# Fitting a minibinder to a phage gp6-like head-tail connector protein

The surface covered by the starting binder was a short helix and its adjoining loop on a phage gp6-like head-tail connector protein, where hydrophobic side chains sat among acidic ones. The binder was a helical, 91-residue minibinder. All structures and changes in binding described here were computed, and none was checked by experiment.

Target sequence: MNAIPTDQGMQHLRADDDDRDYVELLLSAAEDSAAQFMNRRFYADPDLLGEAVLDGTAGVDPIVINPSVRAACLLILGSLYSNREDVVVGAGSTELPLGSRSLLTPYRIGMGV

Starting binder: SPPAELLSPEERAARRRRNARAYIRAVLDEFEGLSAAGELDRSALLRLLEAGFPEVVVRVLRKAPLPDLAGRVERMRREGERLRRAEAARQ

Predicted complex (target, then binder):
């Protein structure tokens, strides 16, 4: 389950309702990309974070999604949605839009020695 | 750690207590490190305090208290109240 509601992704993209399942898929990819960049997991709310902690799946320094992470995920979603025809054919890129990197960088962990 | 489906109810509860303890300790270590640095990063300290502890984690610890951490948790709580008042006064 994504931390960002699919309706927010749909509104961000102004997507057709016929694309809902596809938008949900791309949103999942966007959240995974943001999590990989930050080297940490994030959750929709404290209860979900807490259950992940108790289950041992939260990893190091988990967070509840905040406005910066949310905005970054929506920018990544926009990039994926805009490039879907070209990206699907030659997919494999994990490059993030520059705006999303700026939003995620303050929350990134494990960067150095 | 083994998958949850391989654990008895008692083993699963024990794992949840260990994970809750480890999490609380990590938060306390971070808080105390930021606090000991003094004025280094009050924004990070306030964000940590605003996050607090998830209720589901707190509930696990009420069933199996951790007296070695209780004093540290109370100090973090009191310091958090002090910092929130100080931040509000800066408005």
């Amino acid at each position: 389950m994504n931390a960002i509601p699919t309706d927010q992704g749909m509104q961000h993209l102004r997507a057709d309702d016929d694309d809902r399942d596809y938008v949900e898929l791309l949103l999942s990819a966007a959240e995974d990309s943001a999590a990989q960049f930050m080297n940490r997991r994030f959750y929709a709310d404290p209860d979900l974070l807490g259950e992940a902690v108790l289950d041992g799946t939260a990893g190091v320094d988990p967070i509840v999604i905040n406005p910066s992470v949310r905005a970054a995920c929506l920018l990544i979603l926009g990039s994926l949605y805009s490039n879907r025809e070209d990206v699907v054919v030659g997919a494999g890129s994990t490059e993030l839009p520059l705006g999303s990197r700026s939003l995620l960088t303050p929350y990134r962990i494990g960067m150095g020695v | 750690s083994p998958p949850a489906e391989l654990l008895s109810p008692e083993e699963r509860a024990a794992r949840r207590r260990r994970n809750a303890r480890a999490y609380i300790r990590a938060v306390l270590d971070e808080f105390e490190g930021l606090s000991a640095a003094g004025e280094l990063d009050r924004s990070a300290l306030l964000r940590l305090l605003e996050a607090g502890f998830p209720e589901v984690v707190v509930r696990v610890l009420r069933k199996a208290p951790l007296p070695d951490l209780a004093g540290r948790v109370e100090r973090m709580r009191r310091e958090g109240e002090r910092l929130r008042r100080a931040e509000a006064a800066r408005q």

Binder helices 1 and 2 met the target around its L49, G50, V53 and L54, with its acidic E51, D55 and D61 nearby. A script chose the substitutions, and each mutant was built on and compared with the current lead, initially the starting design.

## The patch around target L54

The first mutant combined R16I, P54D and V56N. Binder R16, in helix 1, had formed salt bridges with target E51 and D55 and leaned on L54. In helix 2, P54 had touched target G50, and V56 both G50 and L54. The set was predicted to weaken binding greatly. No reliable complex emerged, plausibly because it removed charge pairing and put polar groups against a nonpolar surface.

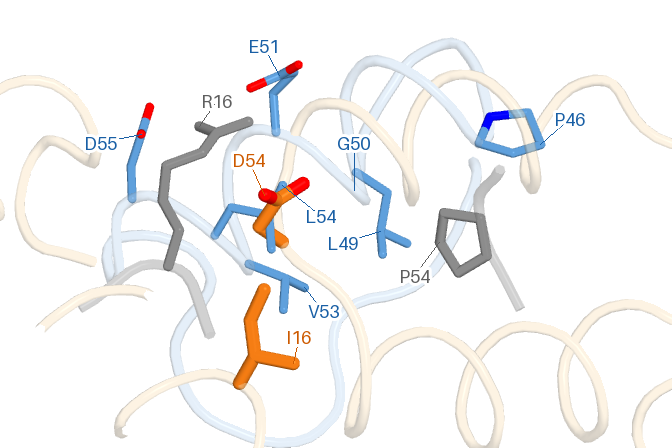
R16I and P54D overlaid on the lead's pose near target G50, E51, L54 and D55, with old side chains gray, new ones orange and target residues blue. Each close-up shows one of several predicted models, with close polar atoms joined by dashes; only those that persist from model to model count as bonds in the text.

P54G, V57I and V60P all fell in helix 2, where P54 had met target G50, V57 had covered G50, V53 and L54, and V60 had touched L54. This was a far poorer predicted binder, with no dependable placement. Proline lacks the amide hydrogen that helices use, so V60P may have distorted the helix.

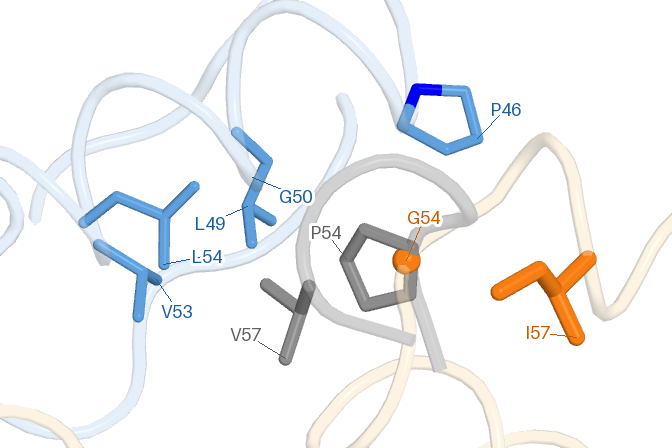
V57I and P54G superposed on the lead beside target G50, V53 and L54.

R15V, N19R and Y23L changed helix 1. R15 had grazed target L54 and D55, N19 had packed against L54 and hydrogen-bonded to its backbone, and Y23 had rested on target L49, V53 and P62. Together they were predicted to be very damaging. The binding geometry was uncertain, but leucine may have been too short to replace the ring.

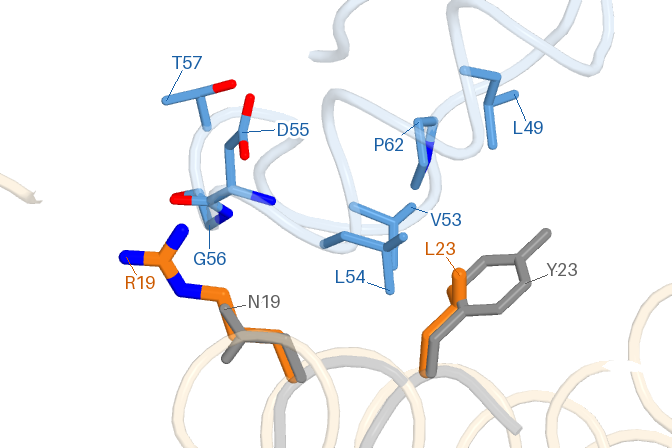
N19R and Y23L on the lead's pose, with target L49, V53, L54 and P62.

Y23M, P54N and V57Q replaced the same ring, along with the helix 2 residues lying over target G50, V53 and L54. Predicted binding diminished sharply, and the binder found no convincing position. Polar amides were probably costly to bury on that patch.

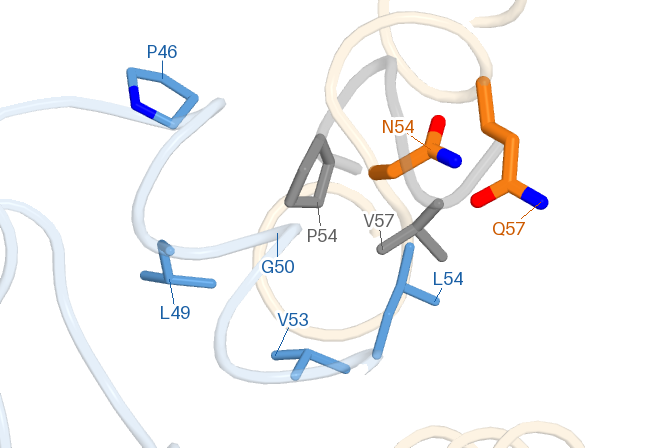
V57Q and P54N overlaid on the lead near target G50, V53 and L54.

In the R15Y, A20I and V57I mutant, R15 and A20 had only brushed target L54, whereas V57 had sat directly on it. The combination was predicted to be strongly harmful. Each side chain became bulkier, so crowding was possible, though there was no trustworthy structure to show it.

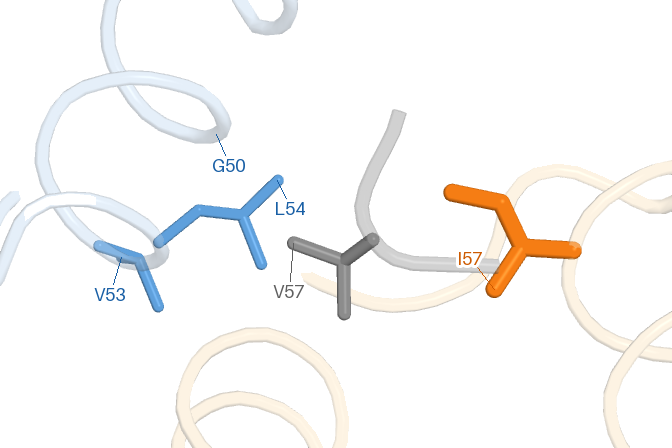
V57I placed on the lead's pose against target G50, V53 and L54.

## The edges of the patch and the neighboring loop

A20R, E30S and P54E altered an alanine skimming target L54, a glutamate close to the like-charged target D61, and the proline on target G50. They were predicted to weaken binding severely, and no clear complex formed. Any relief of repulsion from E30S may have been outweighed by long, charged side chains beside the hydrophobic patch.

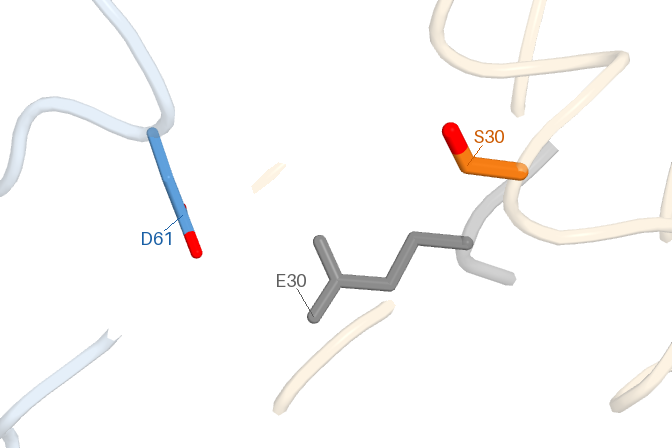
E30S superposed on the lead next to target D61.

N19Y, V57I and G71P came next. N19 had bonded to the backbone of target L54, V57 had covered the patch, and G71 in helix 3 had made no lasting contact. The result was a much poorer predicted binder of uncertain orientation. A proline within helix 3 could have disturbed the fold, but its effect was inseparable from the others.

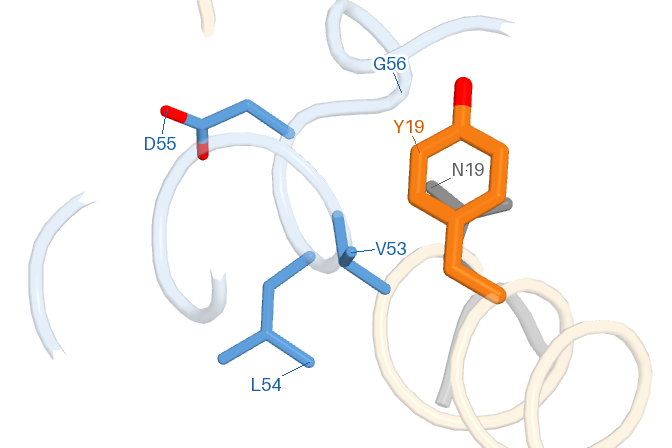
N19Y on the lead's pose beside target V53, L54, D55 and G56.

Y23V, P54W and V57Y shrank the residue spanning target L49, V53 and P62 and enlarged those over target G50. This was predicted to be highly damaging. The binder shifted, V23 reached only target V53, and neither new aromatic kept a contact. Binder R59 gained a salt bridge to target D47, but binder V56 left target L54. The large rings probably did not fit the original arrangement.

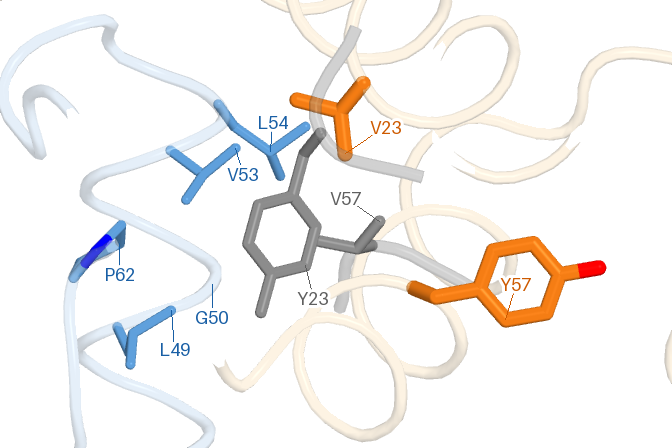
Y23V and V57Y with target L49, G50, V53, L54 and P62.

R16P, A20V and E30N replaced the arginine paired with target E51 and D55, the alanine near target L54 and the glutamate near target D61. Binding was predicted to diminish greatly. No pose could be trusted, and lost salt bridges or a proline kink in helix 1 were reasonable suspects.

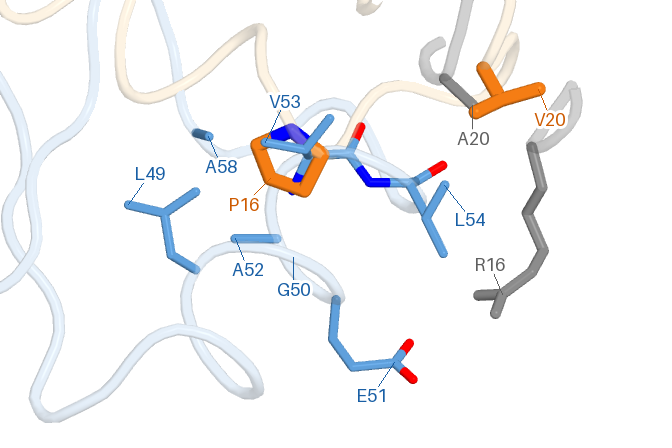
R16P and A20V overlaid on the lead near target E51, V53 and L54.

R16Y, P54F and E55R changed that arginine again, the proline on target G50, and a helix 2 glutamate without a regular partner. The predicted effect was very harmful. The binder adopted a different pose in which none of the new residues held a contact, perhaps because R16 no longer anchored it to the acidic edge.

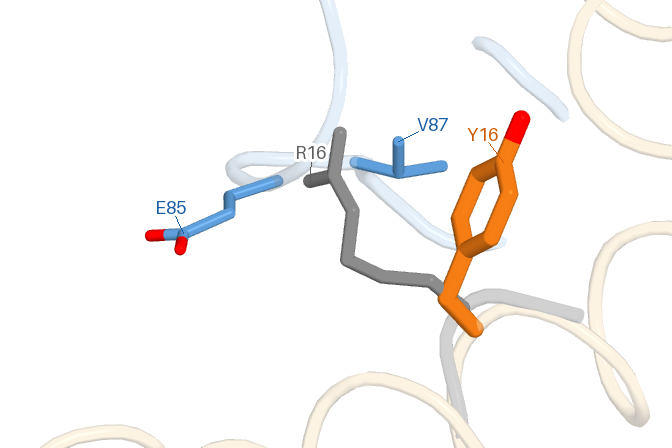
R16Y with the old binder laid onto the new pose, near target E85 and V87.

## Helix 2 and the target loops

L45R, G52S and F53K replaced helix 2 residues that had made no consistent contact with the target. This mutant was predicted to strengthen binding and became the current lead. K53 formed a salt bridge with target D61, despite lying near target R40, and S52 packed against target V64, while R45 remained unengaged.

The binder also shifted, bringing its E55 and V56 onto target P46 and V56 onto target L49. Binder P54 and V56 left target G50, and Y23 left target L49. The new charge pair and packing plausibly outweighed those losses.

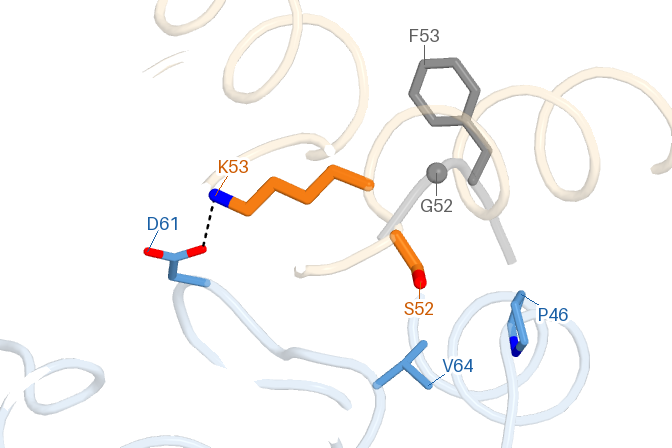
F53K and G52S with the old binder laid onto the new pose, near target P46, D61 and V64.

N19Y, L48A and P54F were added to that lead. N19 still held the backbone of target L54, while binder L48 and P54 had no stable partners. The substitutions were predicted to boost binding greatly, and all were carried forward in the current lead. Y19 lay across target L54, D55 and G56, although A48 and F54 made no steady contact. Binder Y23 regained target L49, and R45 packed against target P106 and hydrogen-bonded to its backbone.

The ring's broader coverage was a likely contributor, but indirect effects of its companions could not be excluded. N19Y and P54F had each appeared in much poorer predicted binders, so context seemed to matter.

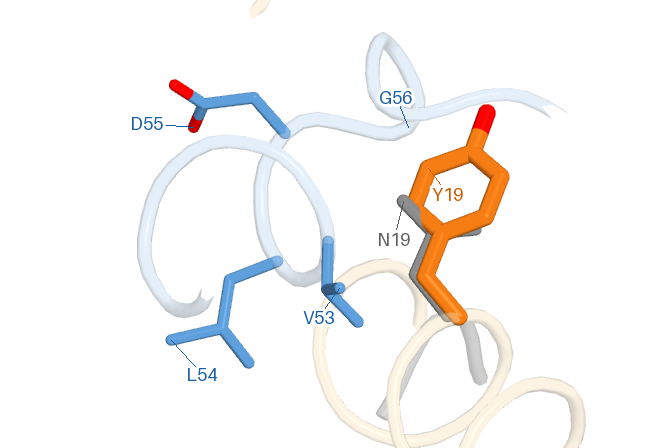
N19Y beside target V53, L54, D55 and G56.

## The helix 1 aromatics and target P106

Y23F, R45A and A64F changed the tyrosine on target L49, V53 and P62, the arginine on target P106 and Y107, and a loop alanine just reaching target L54. They were predicted to weaken binding markedly. F23 kept the tyrosine's partners and F64 met target L54, but A45 hardly reached Y107, and binder V60 lost target G50, V53 and L54. Losing the R45 and V60 contacts probably mattered more than losing the hydroxyl.

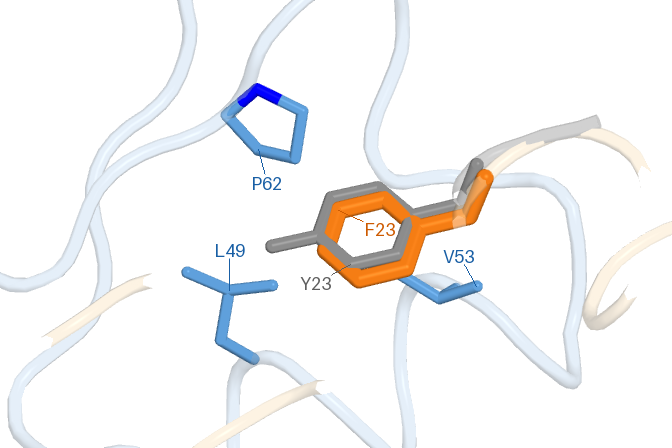
Y23F against target L49, V53 and P62.

Y19L, Y23F and K53N replaced both tyrosines on the patch and the lysine paired with target D61. A far poorer predicted binder resulted. In a shifted pose, L19 touched only target G56, F23 kept its contacts, and N53 merely grazed target V64. Binder R15 gained a hydrogen bond to the backbone of target D55, but R45 left P106 and Y107. Reduced coverage and the missing salt bridge were likely causes.

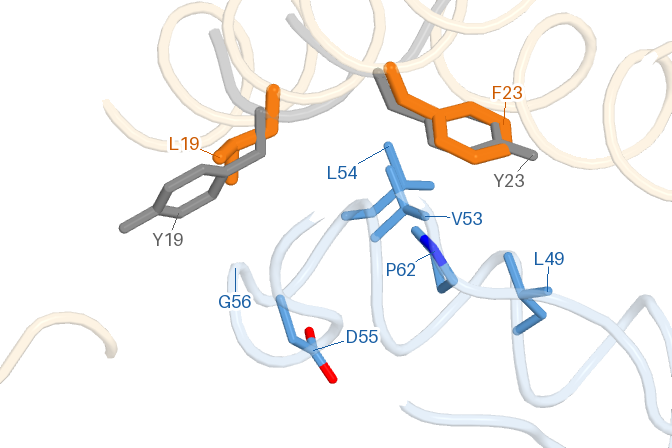
Y23F and Y19L with target L49, V53, L54, G56 and P62.

A20I, E30Y and R45L altered residues that had, respectively, brushed target V53 and L54, sat near target D61, and held target P106 and Y107. The trio was predicted to be severely damaging, leaving the binder's position unresolved. Leucine could not supply arginine's side-chain hydrogen bond, and isoleucine may have crowded the patch.

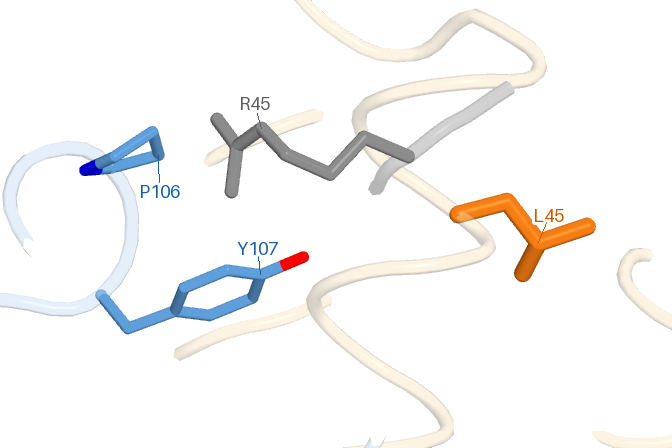
R45L superposed on the lead beside target P106 and Y107.

## Contacts with target D55 and D61

R16Y, Y19L and K53Y replaced the residues salt-bridged to target D55 and D61, plus the ring over target L54 to G56. Predicted binding fell steeply, with no credible complex. Neutral tyrosines were presumably poor substitutes for positive charges facing these aspartates.

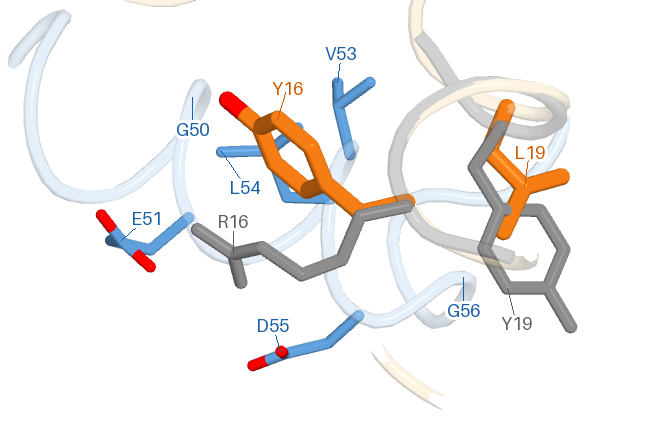
Y19L and R16Y on the lead's pose near target E51, L54, D55 and G56.

Y19F, K53H and V60I changed that same ring, the lysine on target D61, and the valine over target G50, V53 and L54. This mutant was predicted to be very harmful to binding. F19 and I60 retained their predecessors' partners, but H53 only skimmed target D61 and P62, and binder R45 lost P106 and Y107. Histidine is shorter than lysine and mostly neutral, so the lost salt bridge was a plausible cause.

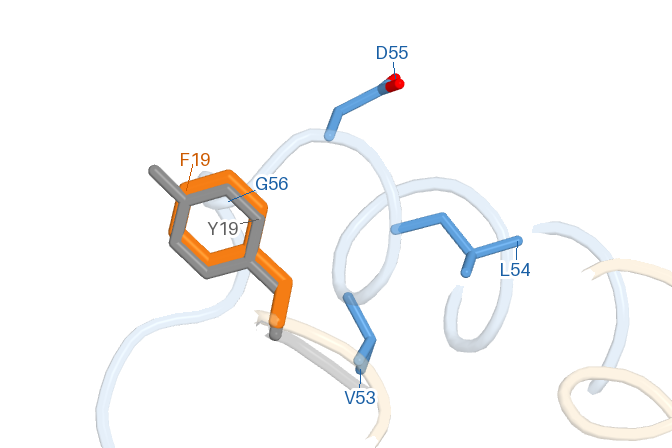
Y19F beside target V53, L54, D55 and G56.

## The whole interface

The best design carried L45R, G52S and F53K together with N19Y, L48A and P54F. It was a far better predicted binder than the start, with a confidently modelled interface.

Final binder: SPPAELLSPEERAARRRRYARAYIRAVLDEFEGLSAAGELDRSARLRALEASKFEVVVRVLRKAPLPDLAGRVERMRREGERLRRAEAARQ

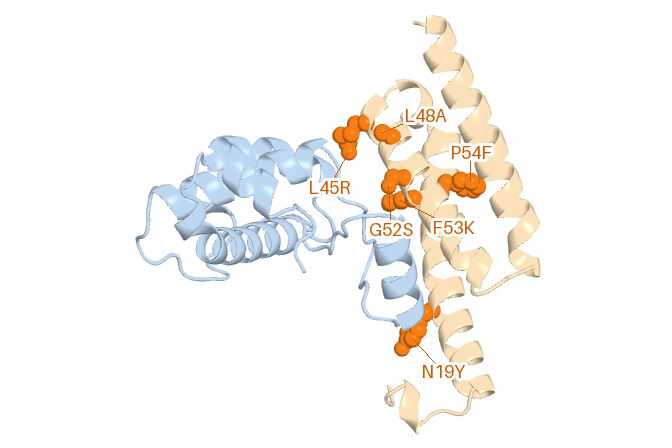
The final complex, with the target pale blue, the binder pale orange and side chains that differ from the start as orange spheres.

The predictions favored hydrophobic cover for the target helix and positive charges around it. Binder Y19 and Y23 supplied broad rings over target L54 to G56 and over L49, V53 and P62. Compact V56 sat on target P46 and L49, V60 on target G50, V53 and L54, and the binder's own L49 on target I63 and Y107. Around them, binder R16, K53, R59 and K63 paired with target D55, D61, D47 and E51, respectively, while R45 reached the backbone of target P106.

The predictions disfavored mutants that put prolines into helices, enlarged binder A20 or V57, replaced either ring with an aliphatic side chain, or removed the charge at binder positions 16, 45 or 53. Since substitutions always came in groups, these preferences were inferences from combinations. Overall, the favored binder had aromatics at 19 and 23, small hydrophobic residues at 56 and 60, and long basic side chains facing the acidic rim.